# Side-chain recognition between a minibinder and HpaR

HpaR, from Actinomycetota, is the regulator of the homoprotocatechuate degradation operon. It was the target for a ranked series of variants of an 81-residue minibinder.

Target sequence: MALMRARESAMRVFRPVLAAHDLTEQQWRVLRCLAAEPAGLEVGEIAERTFLLGPSLSRILSRLDERGLVVRDTVAHDQRRCRVALADAGWDIVRTVAPHSEAAYGLIERRFGRQRLDHLTTLLDELAAIDWASPDPDDPDPEAAP

Starting binder sequence: GPSNLAAGLSPEEIAEVLTKKMDAIIADAAAQKDEGELFTIKKAESLLAEILKWAEDNGFDKELTDADYEAINDYMVERVL

Predicted structure:
Amino acid sequence: MALMRARESAMRVFRPVLAAHDLTEQQWRVLRCLAAEPAGLEVGEIAERTFLLGPSLSRILSRLDERGLVVRDTVAHDQRRCRVALADAGWDIVRTVAPHSEAAYGLIERRFGRQRLDHLTTLLDELAAIDWASPDPDDPDPEAAP
Amino acid sequence: GPSNLAAGLSPEEIAEVLTKKMDAIIADAAAQKDEGELFTIKKAESLLAEILKWAEDNGFDKELTDADYEAINDYMVERVL
Repeated sequence: MALMRARESAMRVFRPVLAAHDLTEQQWRVLRCLAAEPAGLEVGEIAERTFLLGPSLSRILSRLDERGLVVRDTVAHDQRRCRVALADAGWDIVRTVAPHSEAAYGLIERRFGRQRLDHLTTLLDELAAIDWASPDPDDPDPEAAP
Repeated sequence: GPSNLAAGLSPEEIAEVLTKKMDAIIADAAAQKDEGELFTIKKAESLLAEILKWAEDNGFDKELTDADYEAINDYMVERVL
């Protein structure tokens, strides 16, 4: 629950900025992801980088396409292999929103502390890297206990 | 049929109906899997697709905003994965 509360608290800084530009958090996450890869990404790669389930990403891409913010490779017959890139209007949105998003990150960094934020990020990466399928030597095992 | 379940509901009533439906879909899926088995990402996507189709078939798609659809994704991820 602490992770969810921390995420939700940080998102309160970003939501007003995004709403002022008619973007949801998840729409912005997709646009940022595509901005990092100007040549485009396959839909499966976008889902992986944005942590979105396929049906949600499909809906978001359709909404962005309706606004003319993305272009799709129409030769792909498998939607997960369809390649997506920012259209010119998508780049304009990113360039307009990015300075405000950067200012919001700057506020978090000032209020929480850069070194504390870096340390937290390291701990979160360590938590995310835990292999839950591997046996924990401290787990109880009645048959294998020394 | 249930094609107009969203008609006349407040935003709060819509959220309650959808949450109950999502919980029912998740509970049904959990009852069908083996004990100790985890939901896969593919299964989570299937359940999300199921609630989205149910919402569309029952008139909720006309009442949901982009933010509502994103909250549905987050609810499914939290509950299933």

The site on HpaR centred on two stretches. One held the polar residues T24, Q26 and Q27. The other ran from a loop bearing L53 into a helix presenting G54, P55, S56, R59 and R63. The binder met them with its second and third helices.

All structures and outcomes here came from computational prediction, and none from a laboratory measurement. Each variant was made from, and compared with, the baseline, meaning the best design up to that point.

## E45D

Binder E45, in helix 2, lay against target L53 and P55, hydrogen-bonded to the G54 backbone and formed a salt bridge with R80. With aspartate there, the variant was predicted to outperform the starting design, and it became the baseline.

D45 kept the G54 bond and P55 contact but gave up L53 and R80, while binder N73 gained a hydrogen bond to the target L53 backbone. The shorter acid may have let the binder settle better against this loop.

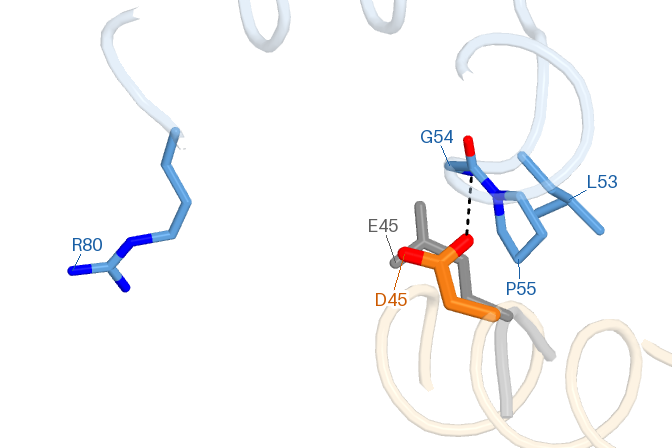
E45D, with the old side chain in gray, the new one in orange, and target L53, G54, P55 and R80 in blue. Throughout, dashed lines are the polar contacts of just the one model drawn; a bond that most other predictions lack is treated as absent in the text.

## L48Q

Binder L48, also in helix 2, rested on target L53 and P55. The predicted effect of glutamine on binding was roughly neutral, and leucine stayed.

Q48 preserved both contacts and added hydrogen bonds to the side chain and backbone of target S56. Elsewhere, binder N73 reached target L52, and binder D66 lost its bond to Q27. The new bonds perhaps only repaid that loss and the cost of stripping water from an amide.

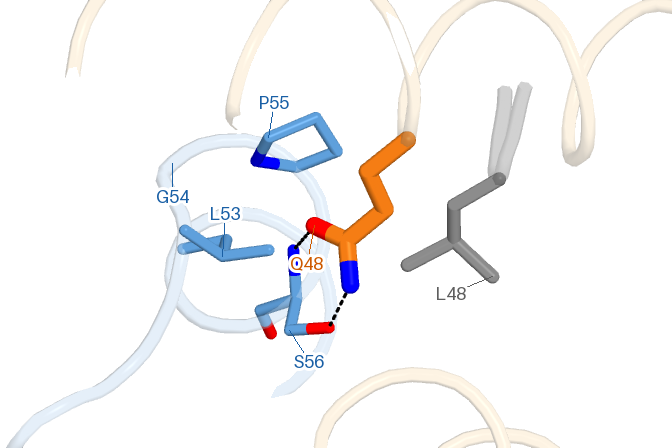
L48Q beside target L53, G54, P55 and S56.

## D66N

In helix 3, binder D66 hydrogen-bonded to target Q27 and formed salt bridges with R59 and R63. Predicted affinity for the asparagine variant went down.

No reliable binding pose emerged. Since asparagine has nearly the shape of aspartate, the missing charge was the likely cause.

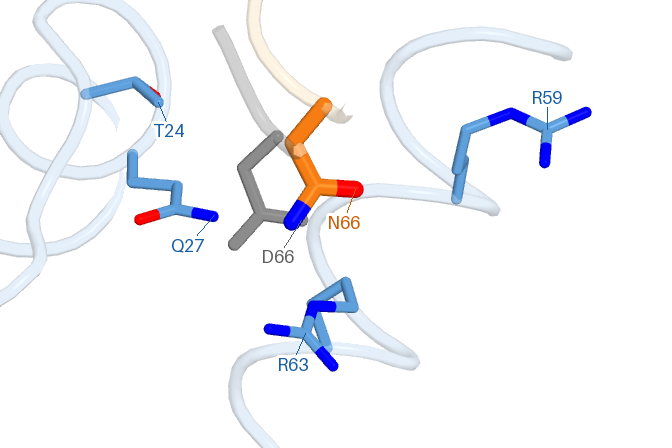
D66N with target T24, Q27, R59 and R63.

## N73W

Binder N73, in helix 3, linked target S56 and the L53 backbone through hydrogen bonds. Against the tryptophan variant, the baseline was predicted to be by far the better binder.

The variant could not be placed with confidence. A bulky indole probably could not fit where the small amide had made its bonds.

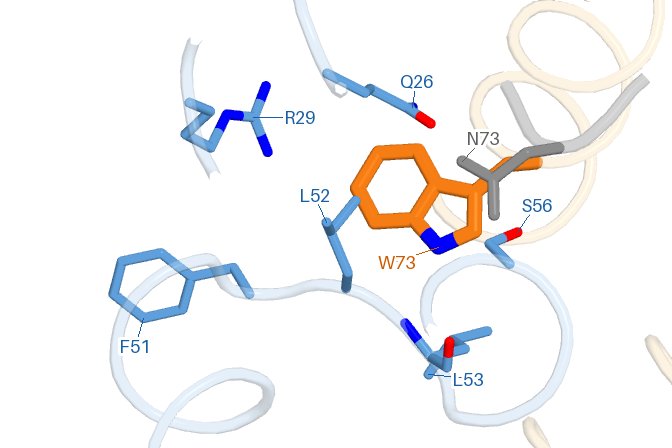
N73W among target Q26, R29, F51, L52, L53 and S56.

## D66T

Threonine replaced binder D66, the partner of target Q27, R59 and R63. The computed effect on binding was negative.

T66 only grazed target T24, Q27 and R63, and a new contact between binder L38 and target W132 did not compensate. Loss of the salt bridges again seemed responsible.

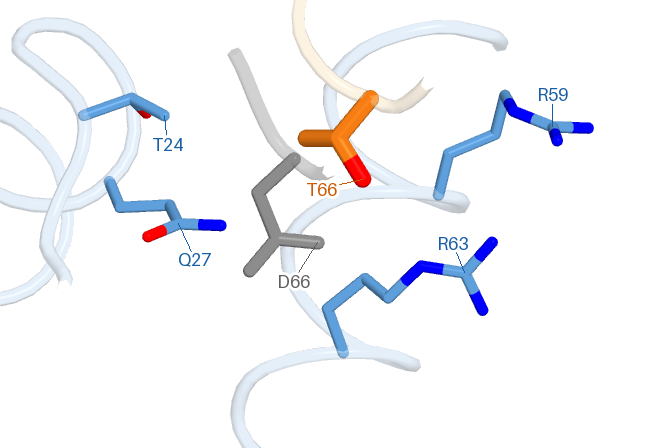
D66T near target T24, Q27, R59 and R63.

## D66Y

Tyrosine put an aromatic ring where binder D66 had paired with the two target arginines. Predicted affinity fell sharply.

The modelled complex was too uncertain to interpret. Aromatic rings can stack on arginine, but that was apparently no substitute for a carboxylate.

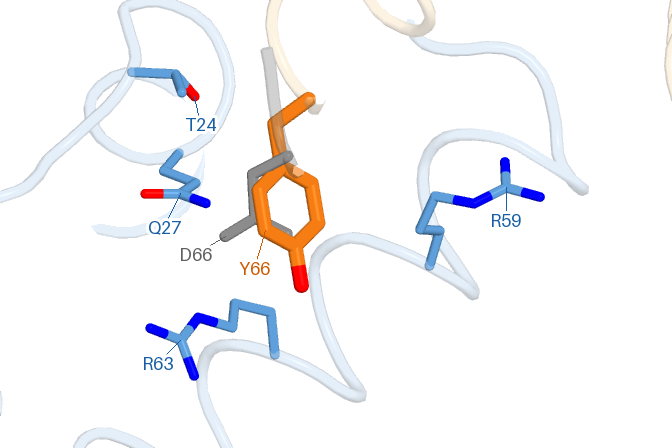
D66Y with target T24, Q27, R59 and R63.

## D66W

The same binder aspartate, with its links to target Q27, R59 and R63, was exchanged for tryptophan. The baseline remained the better predicted binder.

W66 lay against target R59, I60 and R63 without the hydrogen bond or salt bridges. This packing may have softened the loss, which was smaller than with tyrosine.

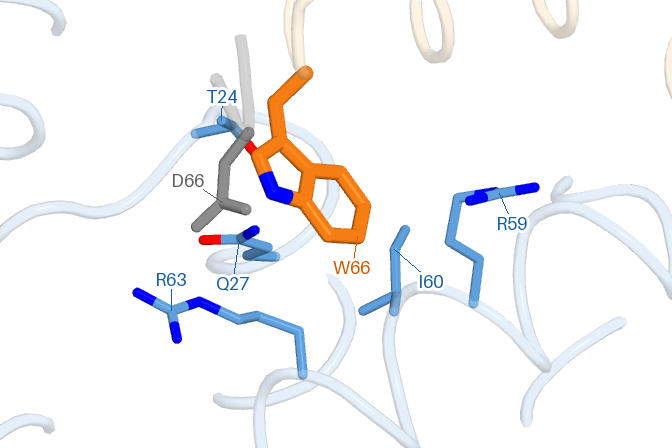
D66W alongside target T24, Q27, R59, I60 and R63.

## Y69R

Binder Y69, in helix 3, leaned on target R59. The modelled effect of arginine on binding was strongly negative.

No dependable pose was found. The substitution removed a flat packing surface and placed a positive charge near target R59, making repulsion a plausible contributor.

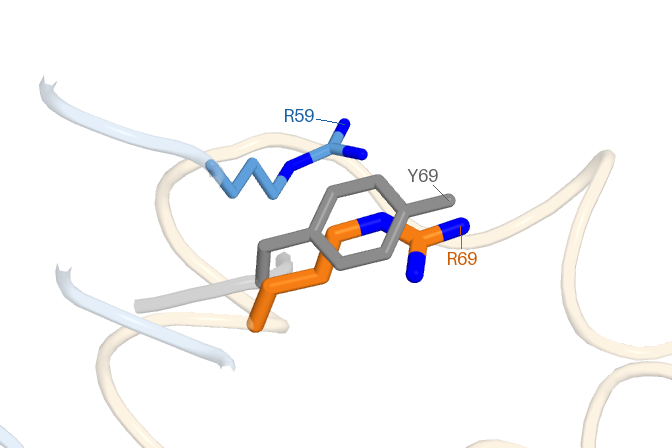
Y69R and target R59.

## D74A

Binder D74, further along helix 3, hydrogen-bonded to target Q26. Predicted affinity for the alanine variant dropped.

Its placement on the target was uncertain, but a methyl group cannot accept a hydrogen bond, which likely explained the decline.

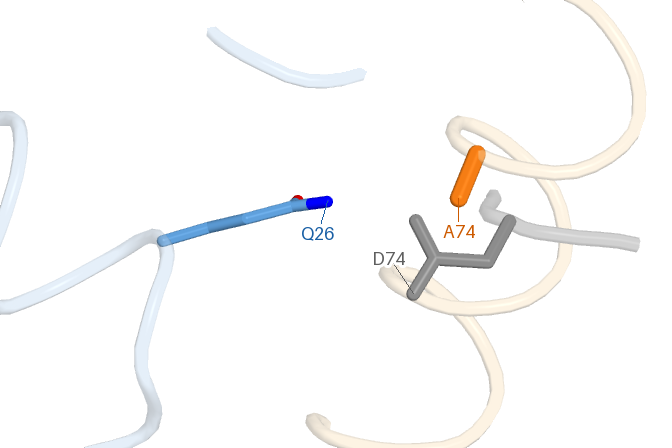
D74A and target Q26.

## L52Y

The binder's own L52, in helix 2, only brushed target P55. The tyrosine variant was predicted to outperform the baseline, and L52Y was carried forward with E45D.

Y52 packed against both target P55 and S56. Binder E70 also gained contact with target I60, while binder N73 lost its hydrogen bond to S56. The longer ring probably covered surface that leucine had scarcely reached.

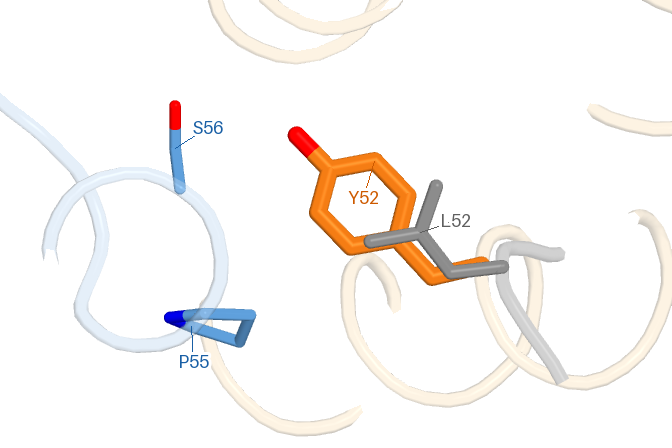
L52Y beside target P55 and S56.

## E70Y

Binder E70, in helix 3, hydrogen-bonded to target T24, contacted T24, Q26 and I60, and bonded to Q26 through its own backbone. Tyrosine had a strongly negative effect on predicted binding.

The variant had no trustworthy pose. A rigid, uncharged ring was presumably a poor match for this polar niche.

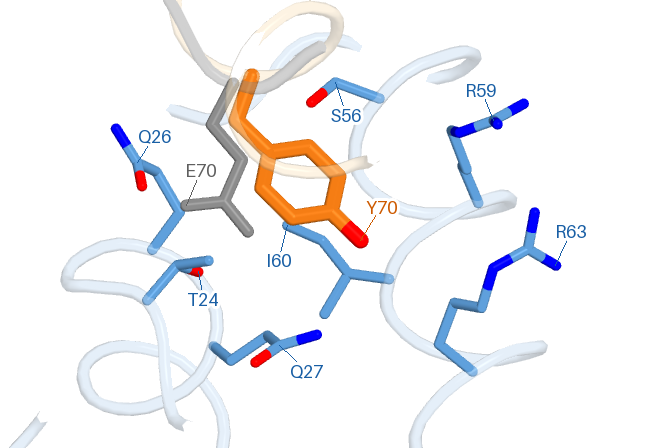
E70Y among target T24, Q26, Q27, S56, R59, I60 and R63.

## D74A on the E45D/L52Y baseline

Alanine again replaced binder D74, which still hydrogen-bonded to target Q26. Predicted affinity went down here too.

A74 made no consistent contact with the target. The same result on two backgrounds suggested that the Q26 bond was worth keeping.

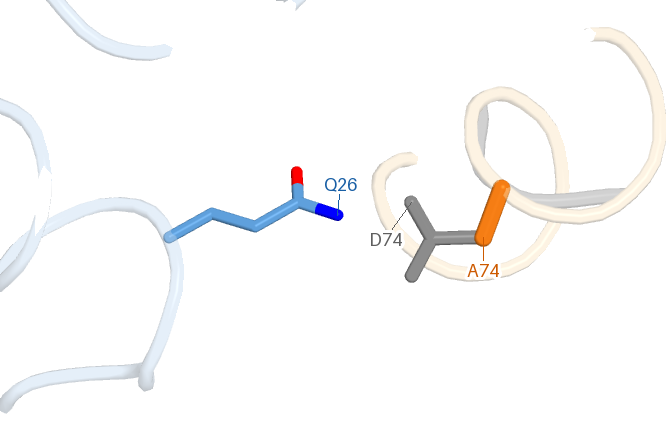
D74A next to target Q26.

## Y52I

Binder Y52 covered target P55 and S56. Compared with the isoleucine variant, the baseline was expected to bind better.

I52 made only glancing contact with P55, and binder E70 lost target I60. Isoleucine thus resembled the original leucine, suggesting that reach or ring shape mattered more here than hydrophobicity alone.

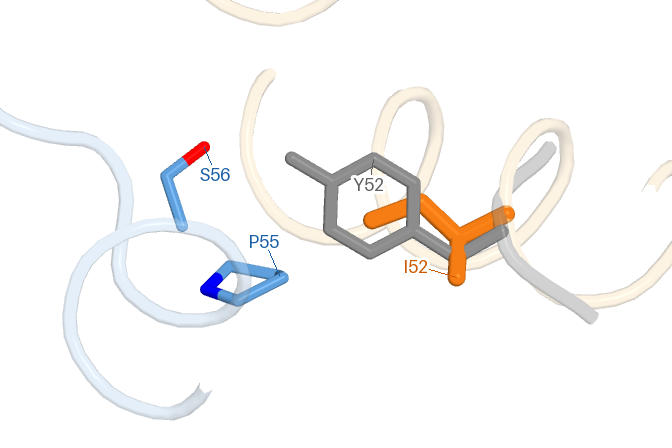
Y52I with target P55 and S56.

## L48R

In this baseline, binder L48 touched target L53, P55 and S56. The computed effect of arginine on binding was severely negative.

The binder could not be positioned reliably. Because glutamine had been tolerated, arginine's charge or length was a likelier cause than polarity itself.

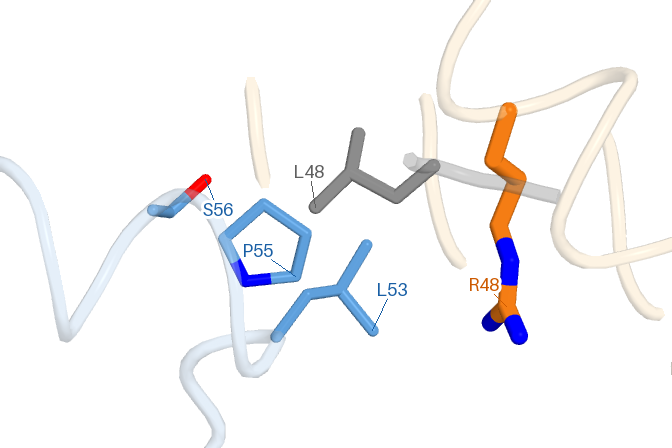
L48R near target L53, P55 and S56.

## E70D

Binder E70, in contact with target T24, Q26 and I60, was shortened by one methylene group. The variant was predicted to outperform the baseline by a wide margin, and it became the new baseline.

D70 gave up I60, kept the interactions with T24 and Q26, and added a hydrogen bond to the Q26 backbone. A shorter, less flexible acid may have sat better at the start of this target helix, where backbone amides are typically free to donate bonds. Glutamate had made such a bond in the starting design, however, so the contacts did not fully explain the size of the gain.

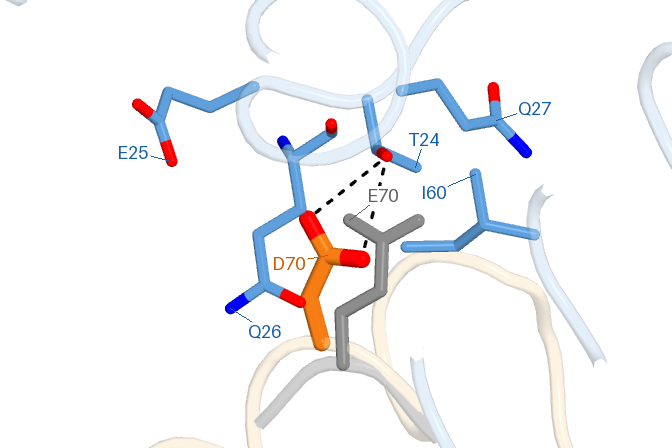
E70D with target T24, E25, Q26, Q27 and I60.

## D66F

Binder D66 still engaged target Q27, R59 and R63 when phenylalanine replaced it. The baseline was predicted to be much the better binder.

No credible pose resulted. Every substitution at this position removed the charge, the probable common cause. Size alone did not explain the severity, since the larger tryptophan had cost less on an earlier baseline.

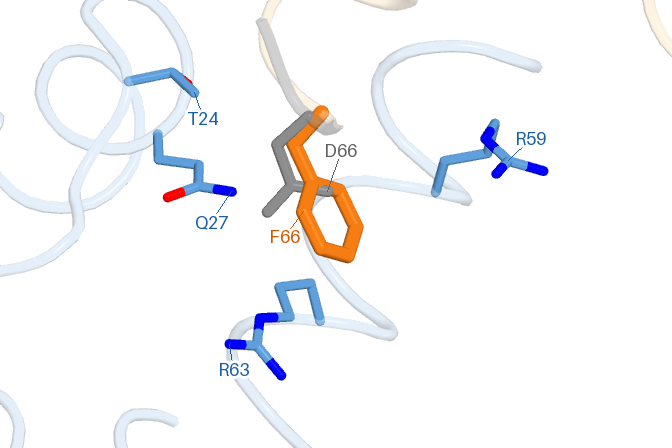
D66F beside target T24, Q27, R59 and R63.

## N73D

Binder N73 hydrogen-bonded to the target L53 backbone and rested against S56. Predicted affinity for the aspartate variant declined, and asparagine stayed.

D73 bonded to target S56 and formed a salt bridge with R59, but lost the L53 backbone bond. Binder D66 lost its own bridge to R59 while gaining packing against R63, binder Y52 shifted from S56 to R59, and binder M76 lost contact with target L53. The new acid seemed to compete for an arginine already engaged, while sacrificing a hydrogen-bond donor.

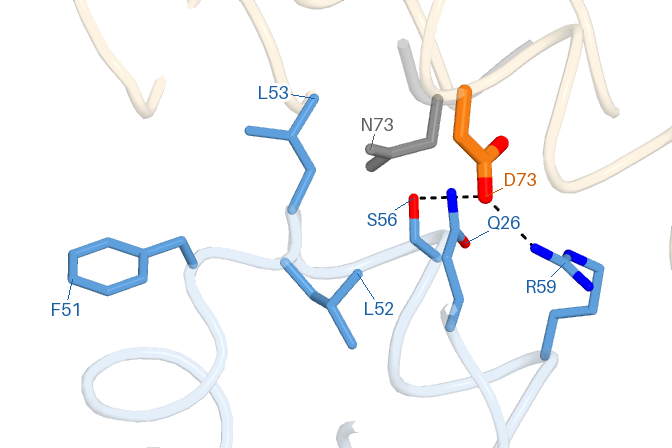
N73D among target Q26, F51, L52, L53, S56 and R59.

## The E45D/L52Y/E70D design

The best design of the series carried E45D/L52Y/E70D. It was predicted to bind far better than the start, and its interface was modelled with confidence.

Final binder sequence: GPSNLAAGLSPEEIAEVLTKKMDAIIADAAAQKDEGELFTIKKADSLLAEIYKWAEDNGFDKELTDADYDAINDYMVERVL

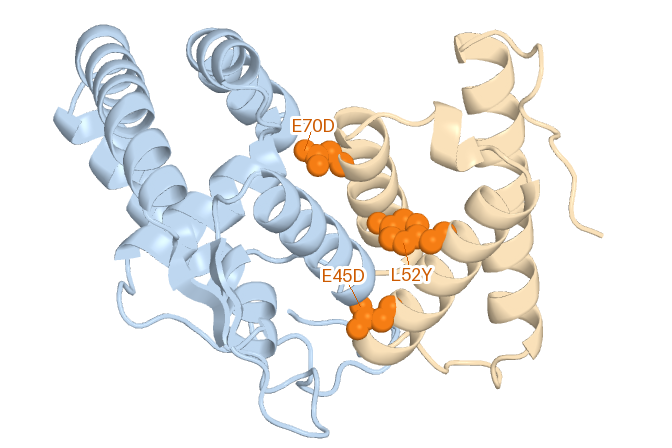
The whole final complex, with the target in pale blue, the binder in pale orange and the side chains changed by E45D/L52Y/E70D as orange spheres.

## What the predictions favored

On binder helix 3, the predictions favored three aspartates: D66 facing target Q27, R59 and R63, D70 at T24 and Q26, and D74 at Q26. Between them, binder Y69 offered a ring to target R59, and the neutral amide of N73 bonded to the L53 backbone.

Around target L53, P55 and S56, they favored mostly uncharged packing, with leucine or glutamine at binder position 48 and tyrosine at 52, plus a short acid at 45 for the G54 backbone. Binder A44, M76 and V77 also contacted target L53 but were never varied.

The binder changes to avoid were loss of the acid at 66 or 74, aromatic rings at 66, 70 or 73, arginine at 48 or 69, a shorter aliphatic residue at 52, and an additional acid at 73.